# Fitting a helical minibinder to the sigma factor YlaC

The target is the RNA polymerase sigma factor YlaC from Corynebacterium, or possibly one domain of it.

Target sequence: MSTPSADDQRQFTLTYNETYTKVLAYLRRRSDADTAADLTAEVFVRAWRSREALWDAKHELAWLYGVARNVLLEFYRQRDHDQQGISALEGGASTQRTGGLPQVEHAAPDVTASVDSALDISRTLTSLTRSDQELLTLHAWEGLDAPQIAEVLGIAPGTARVHLHRARSRLAGALAGTPQTHYGSKATR

The starting design is a 64-residue minibinder: MSELEKMEKRLAKLFQKVLSSYERMRDSRGSSSYPERKKEFKKLTRKYAKEIPEYRAERERERR

The predicted pose of the binder on its target:
Amino acid sequence: MSTPSADDQRQFTLTYNETYTKVLAYLRRRSDADTAADLTAEVFVRAWRSREALWDAKHELAWLYGVARNVLLEFYRQRDHDQQGISALEGGASTQRTGGLPQVEHAAPDVTASVDSALDISRTLTSLTRSDQELLTLHAWEGLDAPQIAEVLGIAPGTARVHLHRARSRLAGALAGTPQTHYGSKATR
Amino acid sequence: MSELEKMEKRLAKLFQKVLSSYERMRDSRGSSSYPERKKEFKKLTRKYAKEIPEYRAERERERR
């Protein structure tokens, strides 16, 4: 364990090169630039230690997003513990729900959204449960399908499919309820 | 040796330093040395990450 093979290091460097920017973006969207850089390093140290599982994974990137999710959850749990003596900001319970991540102000959306549309989507997204937000962002920002989301979240693929469908419906309903989302949009059930 | 091979050797040595610094940081958790160990870990991981674009570019050149 103390001296890894040159082949292992070469293969890991290739994986790192293929996935680094995407893992960093996942973490940046759910934190800030300095935090994301630190957590990305943690993700890849863990990935190295478990490199055989990484290379055996059906979807290496989804496996890495699963590690990143765990690292991010641990980061926010530690921050909540550091703040316990100061205040019970959200009653603590909301940070322990399924979906796991505390609600943080997301980074600005990618270049694909206009300013007004980005503000509407961001406001609407933050109005949904953290579980819904996680499903929607894994799909929309990371481009994952339901089986990949299931792998990230550790749930059954059928469950991920149903929950993603419901989350998309709730988002559509919430967008239809805002003044800026009624431009020609159809209200459907 | 080839430029790519030299880069791979340098990255391997640097990654070993990253692993060692992680072990020292983890082992120092809860002690007064933890902030210093964490700073060392961050420095090495950022140094490693800065070399990846150059390595990627060299791989692209050798694929031609």

The site is mostly helical. One stretch of the target runs from Q9 to T21 and another from D34 to R49, together presenting aromatic, polar and charged side chains to two binder helices. Every structure and binding effect described here is computed, not measured.

## Helix 1 and the surface around target F12

In trial 1, binder F15 rests against target F12 and W48. What does the replacement F15W do?

Prediction: It strongly stabilizes the complex and becomes the running best. W15 keeps both partners and also reaches target Q9, F44 and V45. The larger indole ring probably fills hydrophobic space that phenylalanine leaves open.

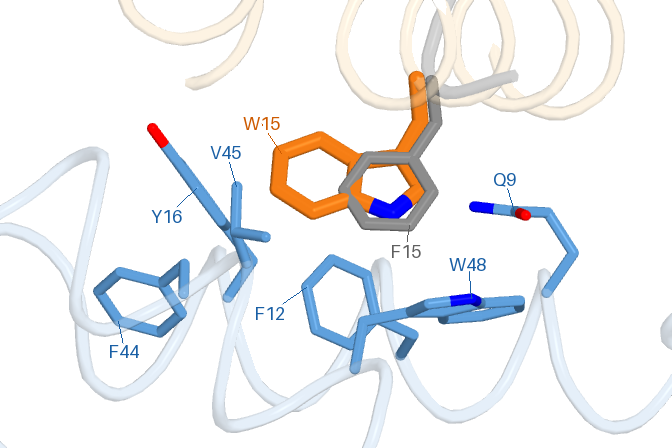
F15W beside target F12, F44, V45 and W48, with the old side chain gray, the new one orange and target residues blue. Dashes in these pictures mark polar contacts in a single prediction; the text counts only contacts that most of the models share.

Trial 2 combines L11F, E23Q and R59K. Binder L11 and E23 only graze target T13 and R49, respectively, while binder R59 lies against target L14. How does this trio fare?

Prediction: The design is inferior by the score and is set aside. F11 packs against target T13, Q23 hydrogen-bonds to target R49, and K59 forms a salt bridge with target E18. However, binder E8, I52 and Y55 lose their packing with target R10, N17 and T13, which may outweigh the gains.

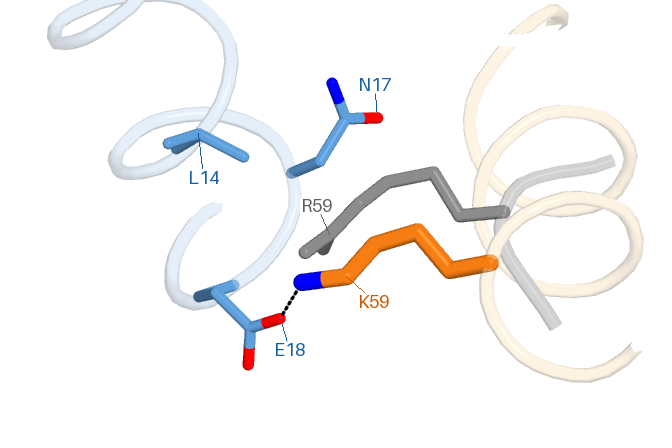
R59K with target L14, N17 and E18.

Trial 3 makes W15Y, T45G and R56Q. Binder W15 occupies the patch around target F12, binder T45 touches target A41, and binder R56 hydrogen-bonds to target N17, including its backbone. Can smaller residues do these jobs?

Prediction: The variant is far inferior by the score, with no reliable pose from which to read contacts. A smaller ring, a helix-weakening glycine and a shorter polar side chain could each contribute.

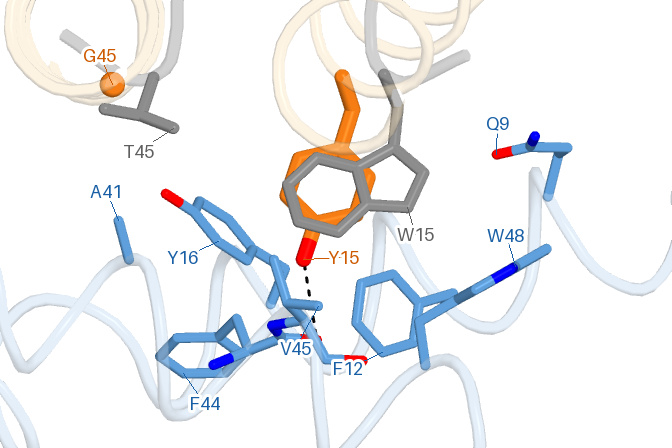
W15Y and T45G with target F12, A41, F44, V45 and W48.

In trial 4, binder E8 touches target R10, binder A12 touches target Q9, and binder W15 again covers the aromatic patch. What follows from E8Y, A12Q and W15L?

Prediction: The complex is greatly destabilized, and the pose shifts. Y8 spreads over target R10, T13 and L14, and Q12 meets target T13. L15 touches target F12, T13 and Y16 but misses F44, V45 and W48. Leucine may be too small to anchor the helix, though its effect is not isolated.

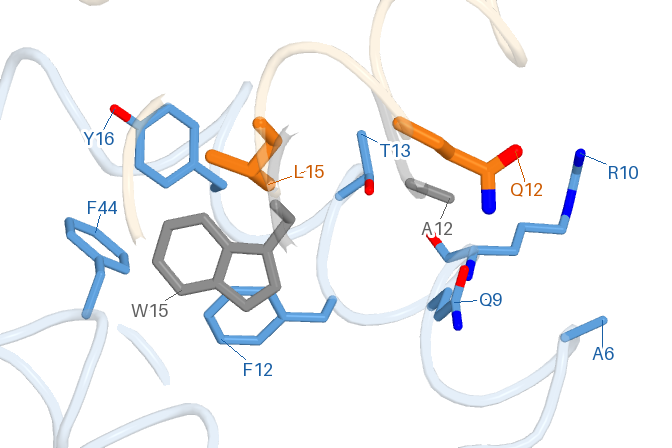
W15L and A12Q with target Q9, F12, T13, Y16 and F44.

## Helix 2, from target D38 to N17

Trial 5 concerns binder K42, which packs against target D38 and forms a salt bridge with it. Does reversing the charge with K42E matter?

Prediction: This replacement alone destabilizes the complex severely. E42 puts a negative charge beside target D38, so repulsion most likely takes the place of attraction.

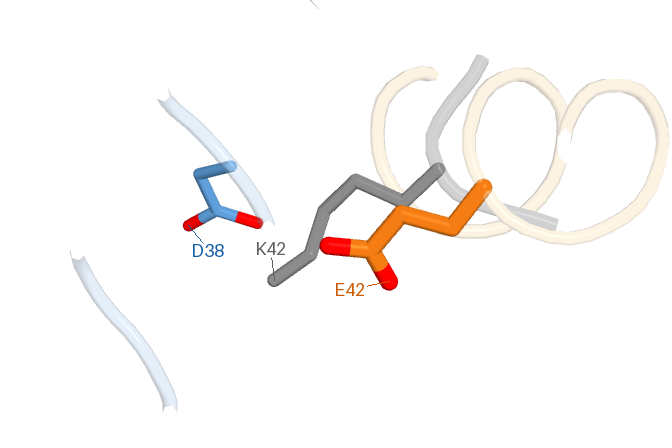
K42E beside target D38.

Trial 6 introduces A12Y, I52W and R56Y. Binder A12 contacts target Q9, binder I52 contacts target Y16 and N17, and binder R56 hydrogen-bonds to that same N17. What do aromatic rings bring here?

Prediction: By the score, the result is greatly inferior. Y12 adds target P4, but W52 keeps only target Y16, and Y56 rests on target L14 instead. Both replacements on helix 2 thus give up target N17, a plausible cost that extra bulk does not repay.

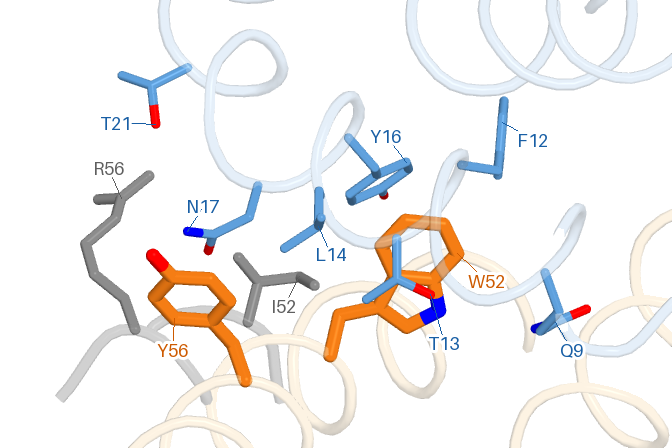
I52W and R56Y with target T13, L14, Y16 and N17.

## The margins of helix 1

In trial 7, binder E23 makes only glancing contact with target R49. How much does E23P change?

Prediction: The complex is heavily destabilized. P23 has no lasting contact with the target, but there was little to lose. The likelier cause is the backbone, since proline lacks the amide hydrogen that a helix needs for its hydrogen bonds.

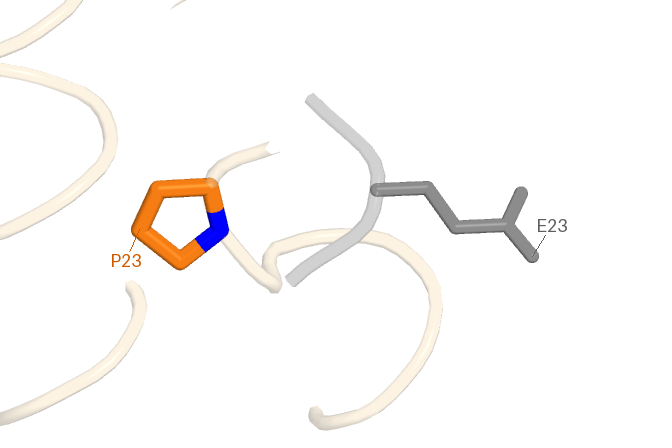
E23P, with the old binder laid onto the new pose and no target residue near enough to draw.

Trial 8 takes L11F by itself, where binder L11 just brushes target T13. What is the ring's own effect?

Prediction: It leaves the design inferior by the score. F11 packs against target T13, and binder I52 gains target Y20, so the contacts do not explain the decline. This replacement could account for at least part of the loss in trial 2.

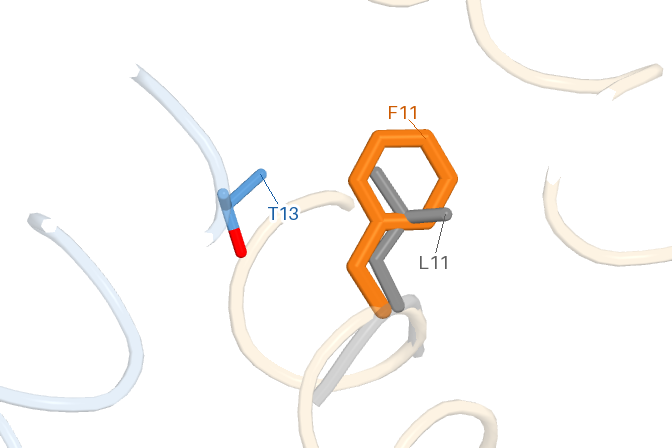
L11F beside target T13.

## The binder's tyrosines and their surroundings

Trial 9 applies Y22R, Y48M and Y55H. Binder Y22 hydrogen-bonds to target E42 and packs against it, V45 and R49. Binder Y48 lies on target Y16, and binder Y55 on target T13. How does the interface respond?

Prediction: The design is far inferior by the score and has no dependable pose. Removing these broad rings together probably takes away support across the site, but no one replacement can be blamed.

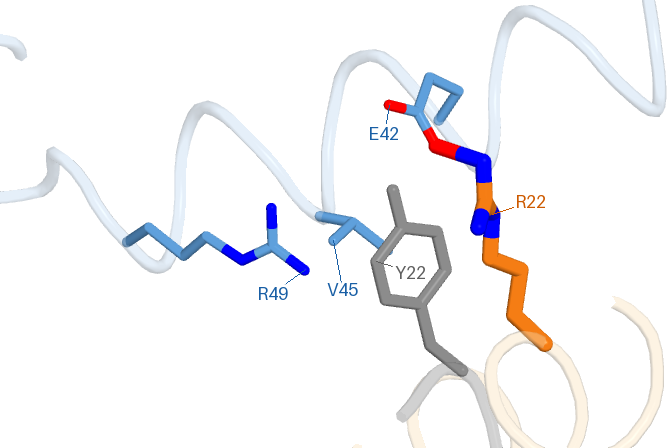
Y22R with target E42, V45 and R49.

In trial 10, the small binder A49 sits against target Y16 and Y20. What happens with A49W?

Prediction: The complex is destabilized. W49 touches the same tyrosines and finds no new partner. Alanine may already fit this spot, leaving a large ring little to add.

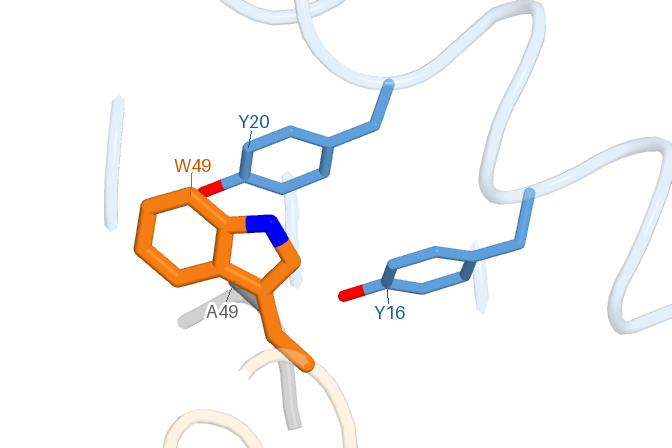
A49W with target Y16 and Y20.

Trial 11 returns to binder Y22, with its hydrogen bond to target E42 and its packing there and on V45 and R49. Can methionine stand in through Y22M?

Prediction: The score marks this variant as far inferior. M22 still packs against target E42 and V45, but loses the hydrogen bond and the contact with target R49. The site apparently favors a ring with a hydroxyl over a flexible nonpolar chain.

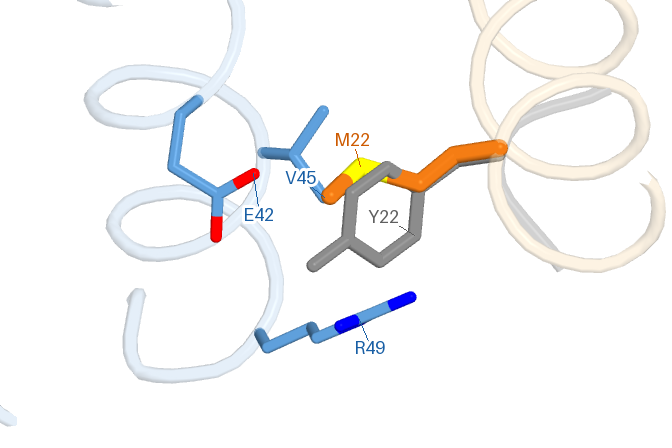
Y22M with target E42, V45 and R49.

## Packing along both helices

Trial 12 joins L19P, A49G and R59I. Binder L19 touches target V45 and W48, binder A49 touches target Y16 and Y20, and binder R59 touches target L14. Where does this combination land?

Prediction: It is inferior by the score. I59 retains target L14, but P19 and G49 only skim the surface. Thinner packing is a likely cause, and both proline and glycine tend to weaken helices.

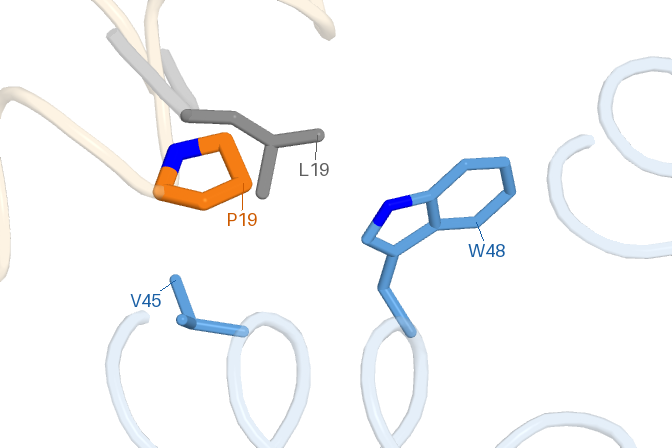
L19P with target V45 and W48.

Trial 13 makes R46E, Y48F and R59K. Binder R46 has no persistent target contact, binder Y48 rests on target Y16, and binder R59 on target L14. What is their joint effect?

Prediction: Together they destabilize the complex. F48 keeps target Y16, K59 hardly reaches target L14, and binder K42 stops packing against target D38. E46 makes no stable contact, though its negative charge may be unwelcome near that acidic region.

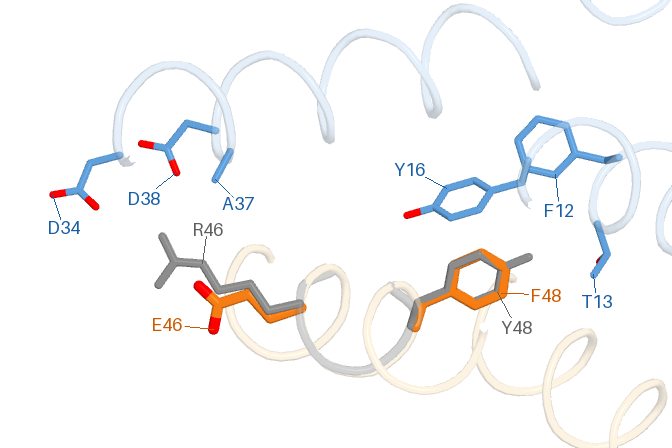
Y48F and R46E with target Y16, D34 and D38.

In trial 14, binder Y55 packs against target T13. What comes of trimming it with Y55A?

Prediction: A large destabilization follows. A55 no longer holds a target contact, and binder E8 loses its packing on target R10. The ring probably helps seat this end of the binder.

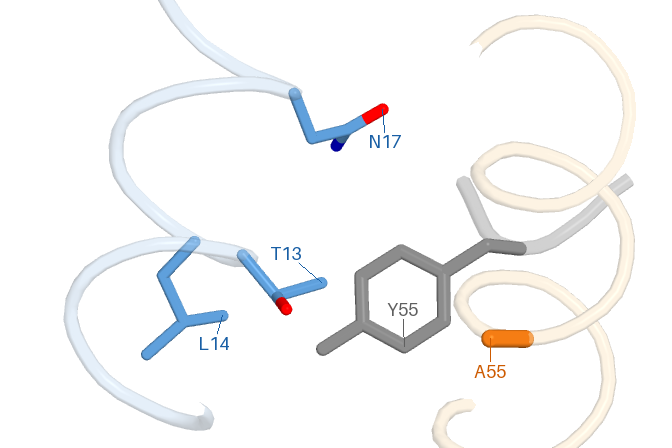
Y55A with target T13, L14 and N17.

Trial 15 combines K42H, Y48F and I52L. Binder K42 pairs with target D38, binder Y48 lies on target Y16, and binder I52 touches target Y16 and N17. How do these related side chains compare?

Prediction: The variant is inferior by the score. F48 and L52 preserve their partners, while H42 merely grazes target A37 and D38. Histidine is shorter and mostly uncharged, and the missing salt bridge is a plausible cause.

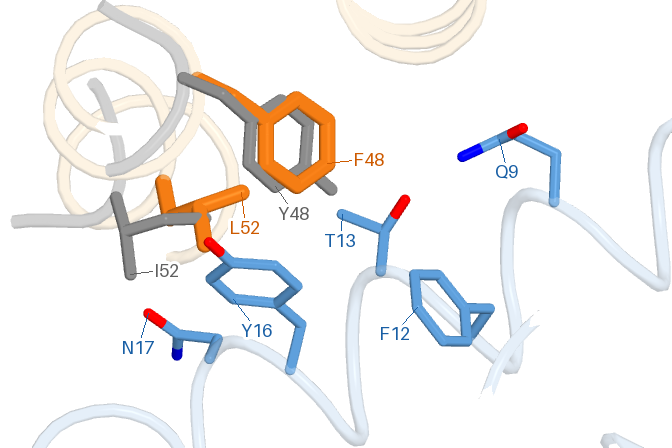
I52L and Y48F with target Y16 and N17.

Trial 16 brings L19F, K42R and T45S. Binder L19 contacts target V45 and W48, binder K42 forms its salt bridge with target D38, and binder T45 touches target A41. What does this set do?

Prediction: It stabilizes the complex and becomes the running best. F19 keeps target V45 and W48, R42 keeps the salt bridge, and S45 only brushes target A41. A broader hydrophobic surface at 19 or arginine's spread-out charge may help, but the credit cannot be divided.

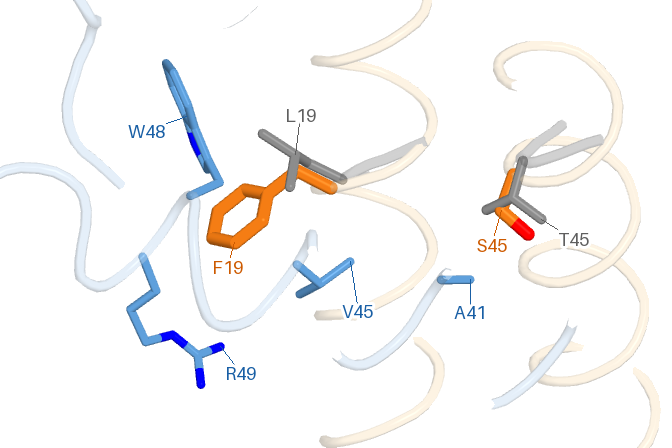
L19F and T45S with target A41, V45 and W48.

## The whole interface

The overall best design carries F15W from trial 1 and L19F, K42R and T45S from trial 16. It is far superior to the start by the score, and its interface is predicted with confidence.

Final sequence: MSELEKMEKRLAKLWQKVFSSYERMRDSRGSSSYPERKKEFRKLSRKYAKEIPEYRAERERERR

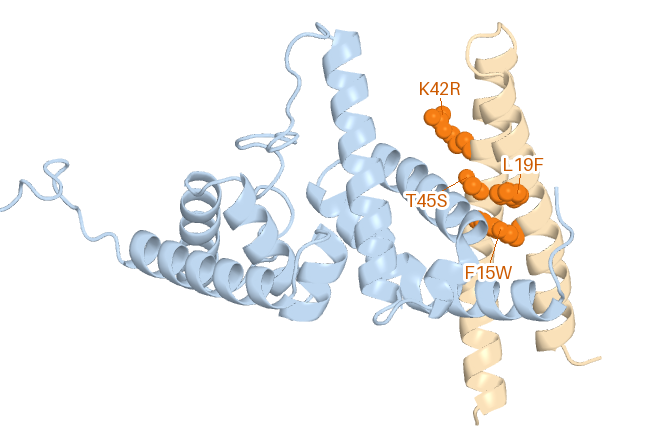
The final complex, with the target pale blue, the binder pale orange and side chains that differ from the start as orange spheres.

On helix 1, the predictions favor tryptophan at binder position 15, against target F12, F44, V45 and W48. Beside it they favor a hydrophobic residue at 19, phenylalanine in the best design, and tyrosine at 22 to hydrogen-bond with target E42.

On helix 2, they favor a long, positive side chain at 42 facing target D38, which binder R46 also pairs with in the final model. Tyrosine at 55 covers target T13, and alanine at 49 suffices beside target Y20. Binder Y48, I52 and R56 hold the surface around target Y16 and N17, although they were only replaced in combinations.

The predictions disfavor a negative charge facing target D38, proline within helix 1, loss of the tyrosine at binder position 22 or 55, and extra bulk at 11 or 49. Of the large rings added singly, the favored one reaches further into the target's hydrophobic patch.